Researcher: The starting design is a 65-residue minibinder against a Na+-translocating membrane potential-generating system MpsC domain-containing protein from an unclassified Nostoc.

The target sequence is: MNLDIFIQELTETIKSGTEEGILKLIYFSDNAFEEFNNLGGGNVFKKMLVLPFISFKDKDLQVTISEVKLSESDRERFLKKLADKVQLECIANLTYQDKYTNISVSAPIGKIDDIYKLVFF

The binder starts as: MRDQPWFRIPERVLPRVRRRRFRIGDAPLEKLRWRDPERDSVTFALAAFDRRGEVLAAFGITFRR

The predicted pose of the binder on its target:
Amino acid sequence: MNLDIFIQELTETIKSGTEEGILKLIYFSDNAFEEFNNLGGGNVFKKMLVLPFISFKDKDLQVTISEVKLSESDRERFLKKLADKVQLECIANLTYQDKYTNISVSAPIGKIDDIYKLVFF
Amino acid sequence: MRDQPWFRIPERVLPRVRRRRFRIGDAPLEKLRWRDPERDSVTFALAAFDRRGEVLAAFGITFRR
Repeated sequence: MNLDIFIQELTETIKSGTEEGILKLIYFSDNAFEEFNNLGGGNVFKKMLVLPFISFKDKDLQVTISEVKLSESDRERFLKKLADKVQLECIANLTYQDKYTNISVSAPIGKIDDIYKLVFF
Repeated sequence: MRDQPWFRIPERVLPRVRRRRFRIGDAPLEKLRWRDPERDSVTFALAAFDRRGEVLAAFGITFRR
């Protein structure tokens, strides 16, 4: 899969604003999701993950890419949670502006087995 | 909450970060809100934690003027 194609798919899916569609963009690691779910937060956790993106429903959002910048210690901690399952590629910066609103959300993009996903954990 | 690859809490705003801890079931969460006068913005963030207190996921939305 090409990153530009994923960005187009990401943009269209977020603009449509469905929870199911947005969740399909997100990588769910077995360990992180299972642990949070065992604590009783599972369904709420999924809703929390989509909530920032719902702000862009039916809007002409723009997506720009920026470099992942982490200190060595933060990089080690973050990549340790992802282990060898995910290659962290870049940051997607989602923005929308009109005369009343100016909103932005940033989300990491990673690659798992040549498939791009949003990676929060 | 520490830095994440997709957002950082600037040190200049750290004393003004408002935070509230809560749980859903036994799952610990934290809501954060801060203003950044240099960017004329407000950010709302939400973090979920594991049993060790490490961040499992954190995300936010920023409003700018």

How does it sit on the target?

Modeller: The structures and the effects on binding all come from computation, not experiment. The binder's fourth strand pairs with a target strand, its T62 and R64 making backbone hydrogen bonds to the target's S104 and N102. Binder sheet residues, including A27, L29, A48 and F59, cover a hydrophobic helical surface formed by the target's F36, L39, F45, M48, L49 and P52. From a binder loop, W6 reaches the target's F78, I91, S106, P108 and F120.

Researcher: The first trial combines D26E and A27S. The binder's loop residue D26 touches the target's L39 and shares a backbone hydrogen bond with it, while A27, on the second strand, rests against target F36 and L39. What happens?

Modeller: The pair comes out behind the starting design in the prediction, and the variant cannot be placed reliably. Serine's hydroxyl may suit that greasy patch poorly, but neither mutation is tested alone.

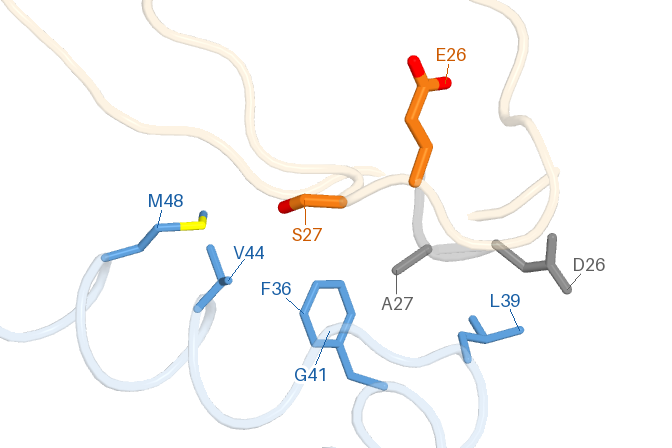
D26E and A27S overlaid on the earlier pose near target F36 and L39, with old side chains gray, new ones orange and target residues blue. These views use one predicted model apiece and draw its polar contacts as dashes; the discussion ignores those that don't recur across predictions.

Researcher: What about R8A with A27V? The binder's loop residue R8 only grazes target K69 and D74, and A27 again begins against target F36 and L39.

Modeller: This is expected to reduce affinity, so the starting design stays. No dependable binding arrangement emerges. Valine is hydrophobic but, like serine, larger than alanine, so space could be limiting, although R8A may also contribute.

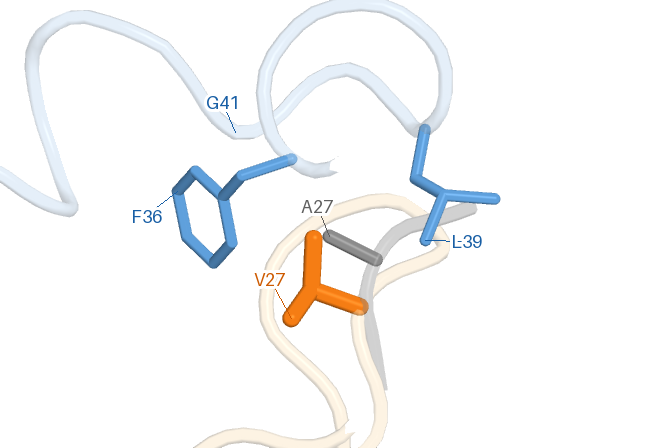
A27V beside the target's F36, L39 and G41.

Researcher: D50N and E54L both alter a binder loop. D50 lies near the like-charged target E35, and E54 brushes target R77 and K81. How do they fare?

Modeller: The modelled interaction gets weaker, and the binder's position becomes uncertain. Removing a repulsion might seem helpful, but losing E54's charge near two basic residues could offset that. There are no reliable contacts to settle it.

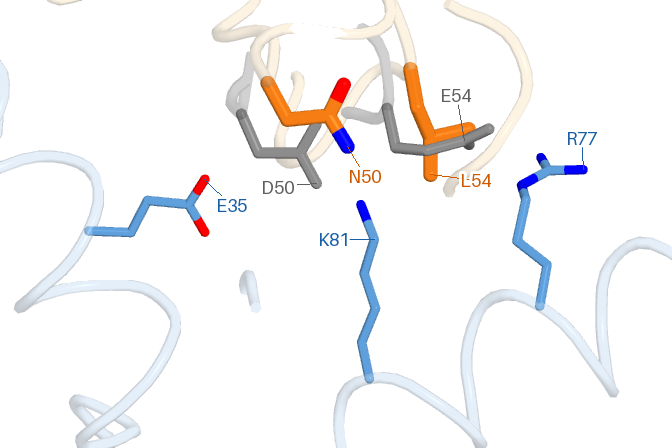
D50N and E54L superimposed on the earlier pose, with target E35, R77 and K81.

Researcher: On the binder's second strand, L29 touches the target's F36. What does L29F do?

Modeller: The modelled interface improves greatly, making this the running best. F29 keeps target F36 and adds G41 and F45. Elsewhere, binder A57 gains target F121, and binder I61 gains target P52. The broad ring probably fills space between the target's aromatic side chains that leucine leaves open.

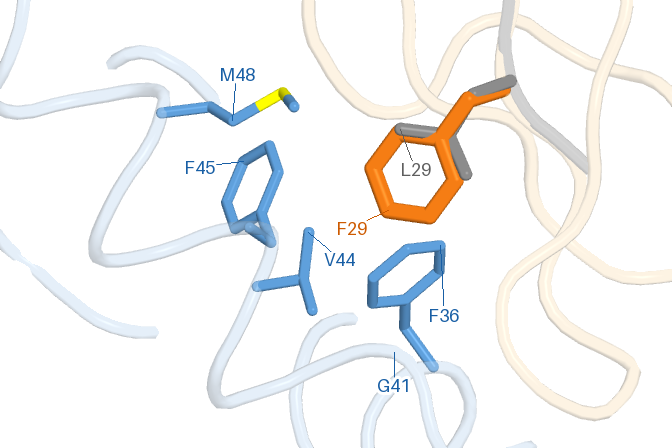
L29F among the target's F36, G41, V44, F45 and M48.

Researcher: With F29 in place, the next mutation is A57T, on the fourth strand. The alanine lies against target F45, F120 and F121.

Modeller: It comes out ahead in the prediction and is carried forward. T57 still touches target F45 and F121, and now hydrogen-bonds to the backbone of F120. Binder R51 meanwhile trades its salt bridge with target E35 for contact with L39. Threonine plausibly fits because it offers a methyl group to the rings and a hydroxyl to the backbone.

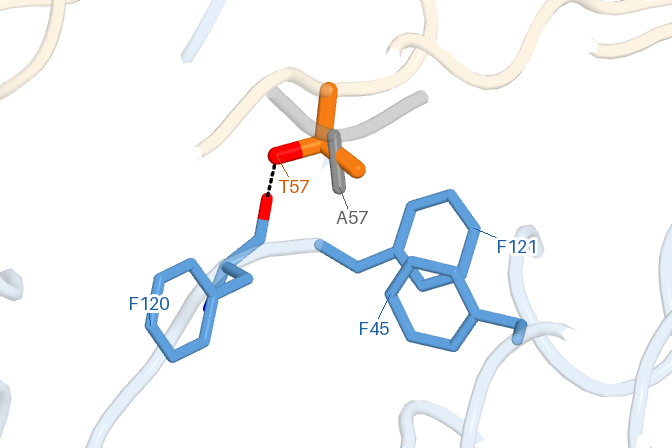
A57T with the target's F45, F120 and F121.

Researcher: On the same strand, how about F59Y with F63D? Binder F59 contacts target F45, M48, L49, P52 and F120, while binder F63 leans on target I103.

Modeller: The modelled interface deteriorates, and neither is kept. Y59 hydrogen-bonds to the backbone of target M48 and L49 but loses F45, and D63 stays against I103. The new bonds may not repay the cost of putting a hydroxyl and a charge on hydrophobic surfaces, though each mutation's share is unknown.

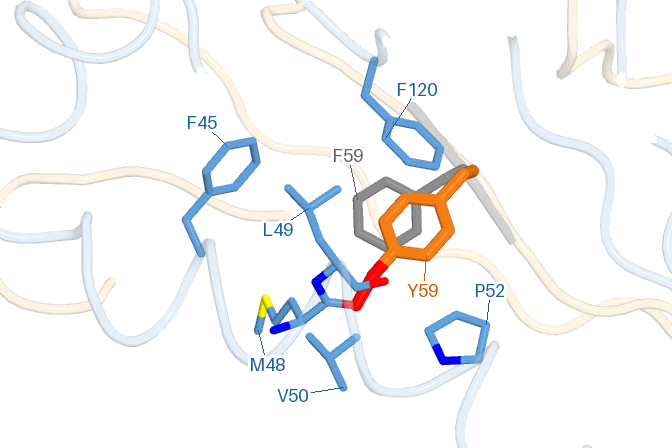
F59Y amid target F45, M48, L49, P52 and F120.

Researcher: In the running best, the binder's loop residue W6 touches target F78, I91, S106, A107, P108 and F120. What follows from W6L?

Modeller: It is expected to reduce affinity sharply, and the prediction finds no trustworthy placement for the binder. Leucine retains hydrophobic character, but probably cannot span this pocket as tryptophan's large, flat ring system does.

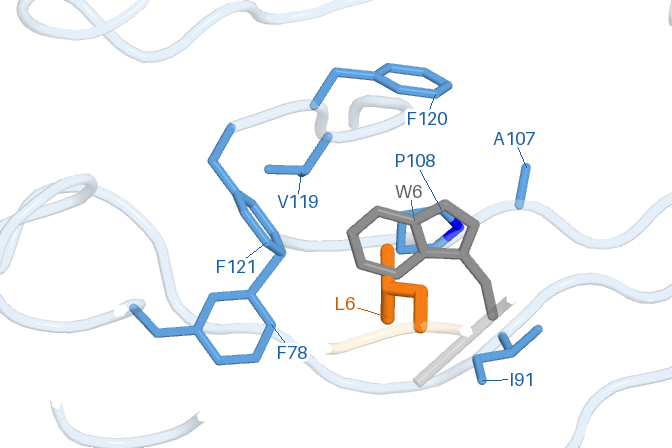
W6L surrounded by target residues including F78, I91, P108 and F120.

Researcher: And T57P? The binder's threonine sits against target F45 and F121 and bonds to the F120 backbone.

Modeller: That falls far behind in the prediction, with no clear docking arrangement. Proline removes the hydroxyl, lacks a backbone amide hydrogen and restricts the chain's shape, so it likely distorts the fourth strand as well.

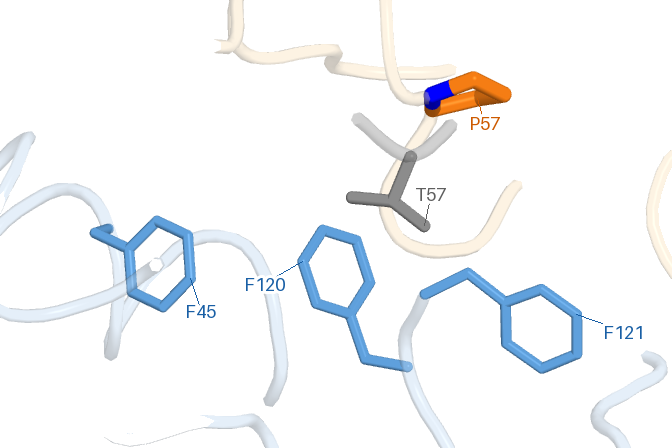
T57P next to target F45, F120 and F121.

Researcher: The binder's loop residue Q4 makes only glancing contact with target F78 and K81. What is the effect of Q4Y?

Modeller: The modelled interaction becomes much weaker, and how the variant would sit is unresolved. Glutamine's sparse contacts do not explain so large an effect.

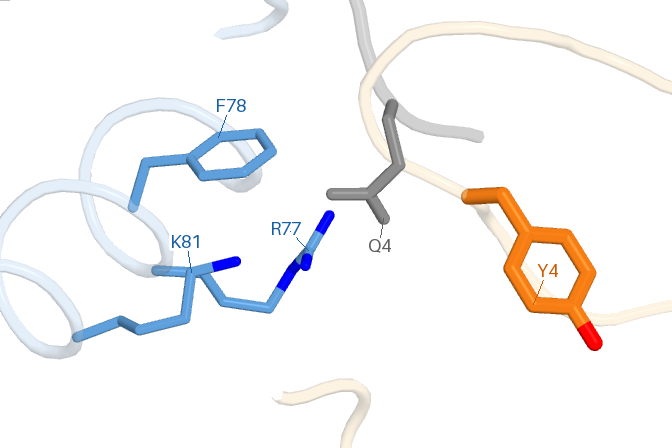
Q4Y laid over the earlier pose, near target R77, F78 and K81.

Researcher: What if that glutamine, at the fringe of target F78 and K81, changes through Q4R?

Modeller: A large reduction in affinity is expected here too, again without a reliable placement. Repulsion from target R77 and K81 is conceivable, but would not account for tyrosine. Both replacements are bigger than glutamine, so perhaps both disturb the binder loop that presents W6.

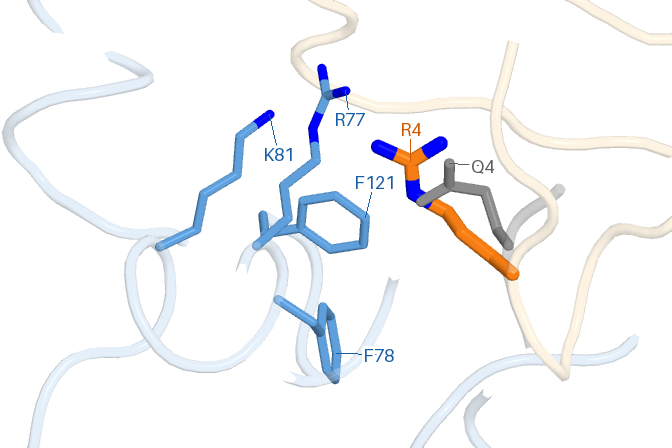
Q4R alongside target R77, F78, K81 and F121.

Researcher: The next trial is A27W alone, at the second-strand position that meets target F36 and L39.

Modeller: The modelled interface deteriorates markedly. W27 keeps both neighbours and reaches target E35, and binder L56 gains target A32. However, binder D26 loses its contact and backbone hydrogen bond with target L39, and binder R2 leaves target R77. The bulky ring seems to wedge the backbones apart, consistent with the setbacks for the pairs containing serine or valine here.

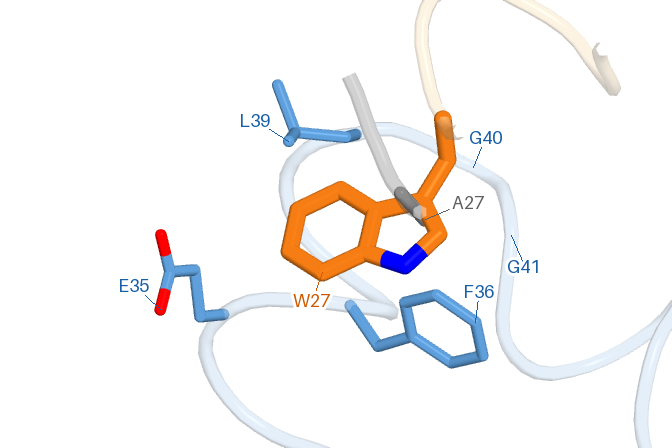
A27W with target E35, F36, L39, G40 and G41.

Researcher: How do W6Q and R51Y do together? Both are in binder loops, with W6 in the pocket around target F78, I91 and F120, and R51 against target L39.

Modeller: They come out far behind in the prediction, leaving no credible arrangement to inspect. Given W6L, losing tryptophan's broad hydrophobic surface is a likely cause, but an effect of R51Y cannot be excluded.

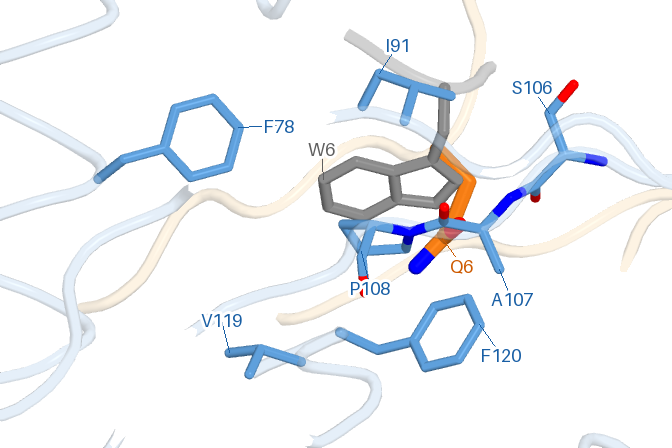
W6Q mapped onto the earlier pose, among target F78, I91, S106, P108 and F120.

Researcher: Now consider L56E with F59Y, on the fourth strand. Binder L56 touches target F36 and F121, and its backbone bonds to target K81. Binder F59 occupies the patch around target F45, M48, L49, P52 and F120.

Modeller: The modelled interaction gets far weaker. E56 keeps the backbone bond and forms a salt bridge with target K81, but loses the aromatic contacts and sits near the negative target E35. Y59 retains only target P52 and F120. Binder I61 also loses target P52, although binder W6 and F29 gain target F121 and M48, respectively. Lost hydrophobic packing probably outweighs the salt bridge, and either mutation could be responsible.

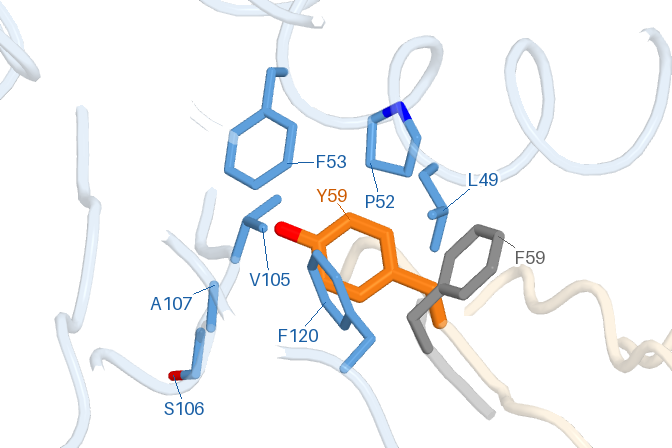
F59Y near target L49, P52, F53, V105 and F120.

Researcher: What about I24V with D26R? Binder I24, on the first strand, meets target V44, and binder D26 holds target L39 through contact and a backbone hydrogen bond.

Modeller: The pair is expected to enhance affinity, and joins F29 and T57 in the running best. V24 and R26 make the same contacts as their predecessors, so those do not explain the gain. Reversing the charge or trimming the side chain might help, but the two cannot be separated.

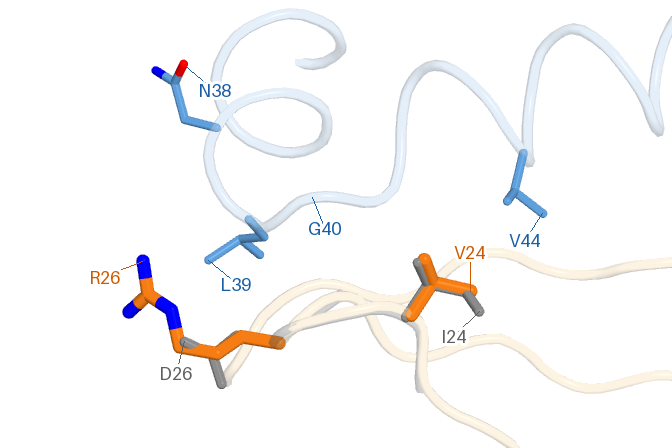
I24V and D26R beside target N38, L39, G40 and V44.

Researcher: L14, in the binder's helix, has no persistent contact with the target. What does L14A change?

Modeller: It comes out about level in the prediction and is not adopted. Alanine makes no steady contact either, presumably because the position lies outside the interface.

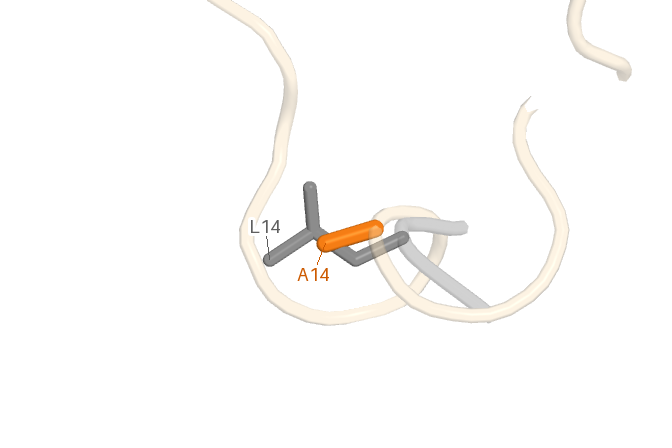
L14A on the binder, with no target residue near enough to draw.

Researcher: And R64M? This fourth-strand arginine touches target N102 and pairs with its backbone.

Modeller: The modelled interaction is essentially unchanged, so R64 stays. M64 preserves both interactions. Elsewhere, binder R8 bonds to the backbone of target K69, binder A48 meets target M48, and binder R51 regains its salt bridge with target E35, without net benefit. The backbone pairing probably matters more here than the side chain.

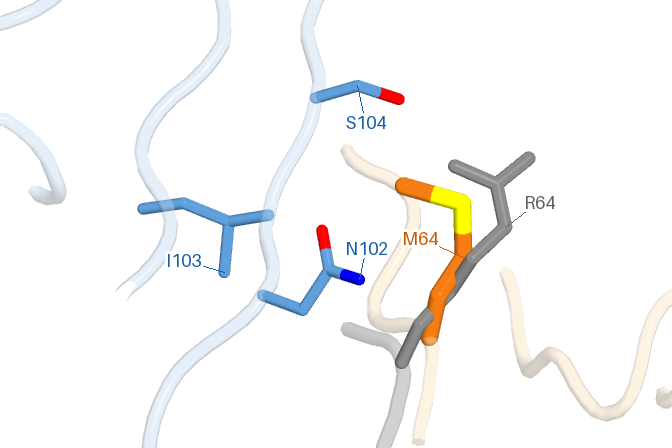
R64M along the target's N102, I103 and S104.

Researcher: On the binder's second strand, K31 just skims target M48. How does K31L fare?

Modeller: It lands far behind the running best in the prediction. L31 finds no lasting target contact. Binder R2 loses its salt bridge with target D74 and its proximity to R77, and binder L56 loses its backbone bond to target K81. These scattered changes suggest a shift in how the binder sits, though the local contacts do not reveal why.

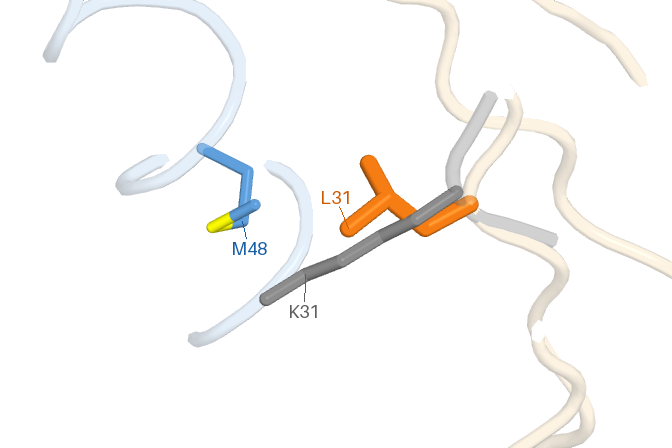
K31L and the target's M48.

Researcher: Binder V24, on the first strand, rests against target V44. What happens with V24F?

Modeller: The modelled interface deteriorates substantially. F24 still meets V44 but gains no new partner, and binder L56 loses target F121. Since isoleucine and valine are both accommodated, the site may prefer a compact, beta-branched side chain to a ring.

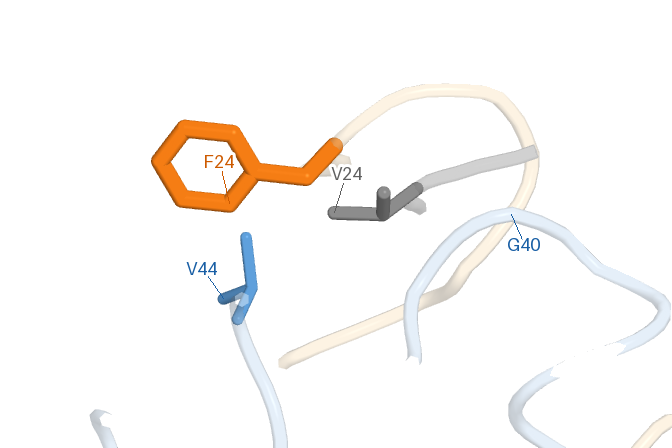
V24F near the target's G40 and V44.

Researcher: Which design is best overall?

Modeller: The one carrying I24V, D26R, L29F and A57T. It comes out far ahead of the start in the prediction, with a confidently modelled interface.

Its sequence is: MRDQPWFRIPERVLPRVRRRRFRVGRAPFEKLRWRDPERDSVTFALAAFDRRGEVLTAFGITFRR

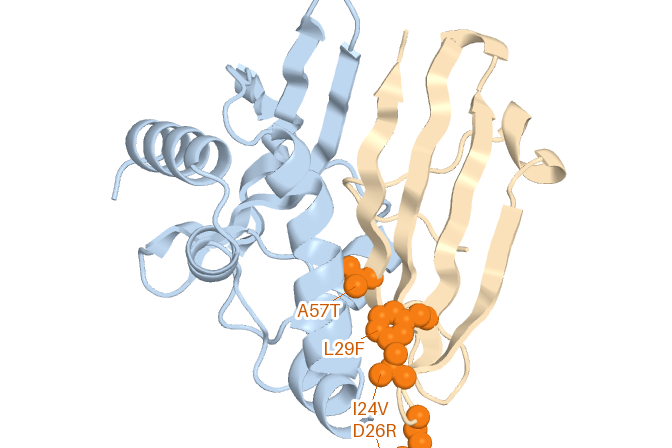
The whole final complex, with the target pale blue, the binder pale orange and side chains that differ from the start as orange spheres.

Researcher: So what does this target want from a binder?

Modeller: The predictions favor closely fitted hydrophobic side chains, framed by backbone hydrogen bonds to target L39, N102 and S104. On the binder, that means tryptophan at 6 for the pocket around target F78, phenylalanine at 29 against target F36 and F45, and threonine at 57 to reach the target's F120 backbone. They also favor a small alanine at 27 and, on evidence from paired mutations only, V24 with R26 and the retention of L56, F59 and F63.

They disfavor bulky rings at binder positions 24 and 27, proline at 57 and, more tentatively, acidic side chains on the hydrophobic face. Binder positions 14 and 64 tolerate the changes tried, but light contact does not make a position free to change: the predictions strongly favor keeping the binder's Q4 and K31 over their tested replacements.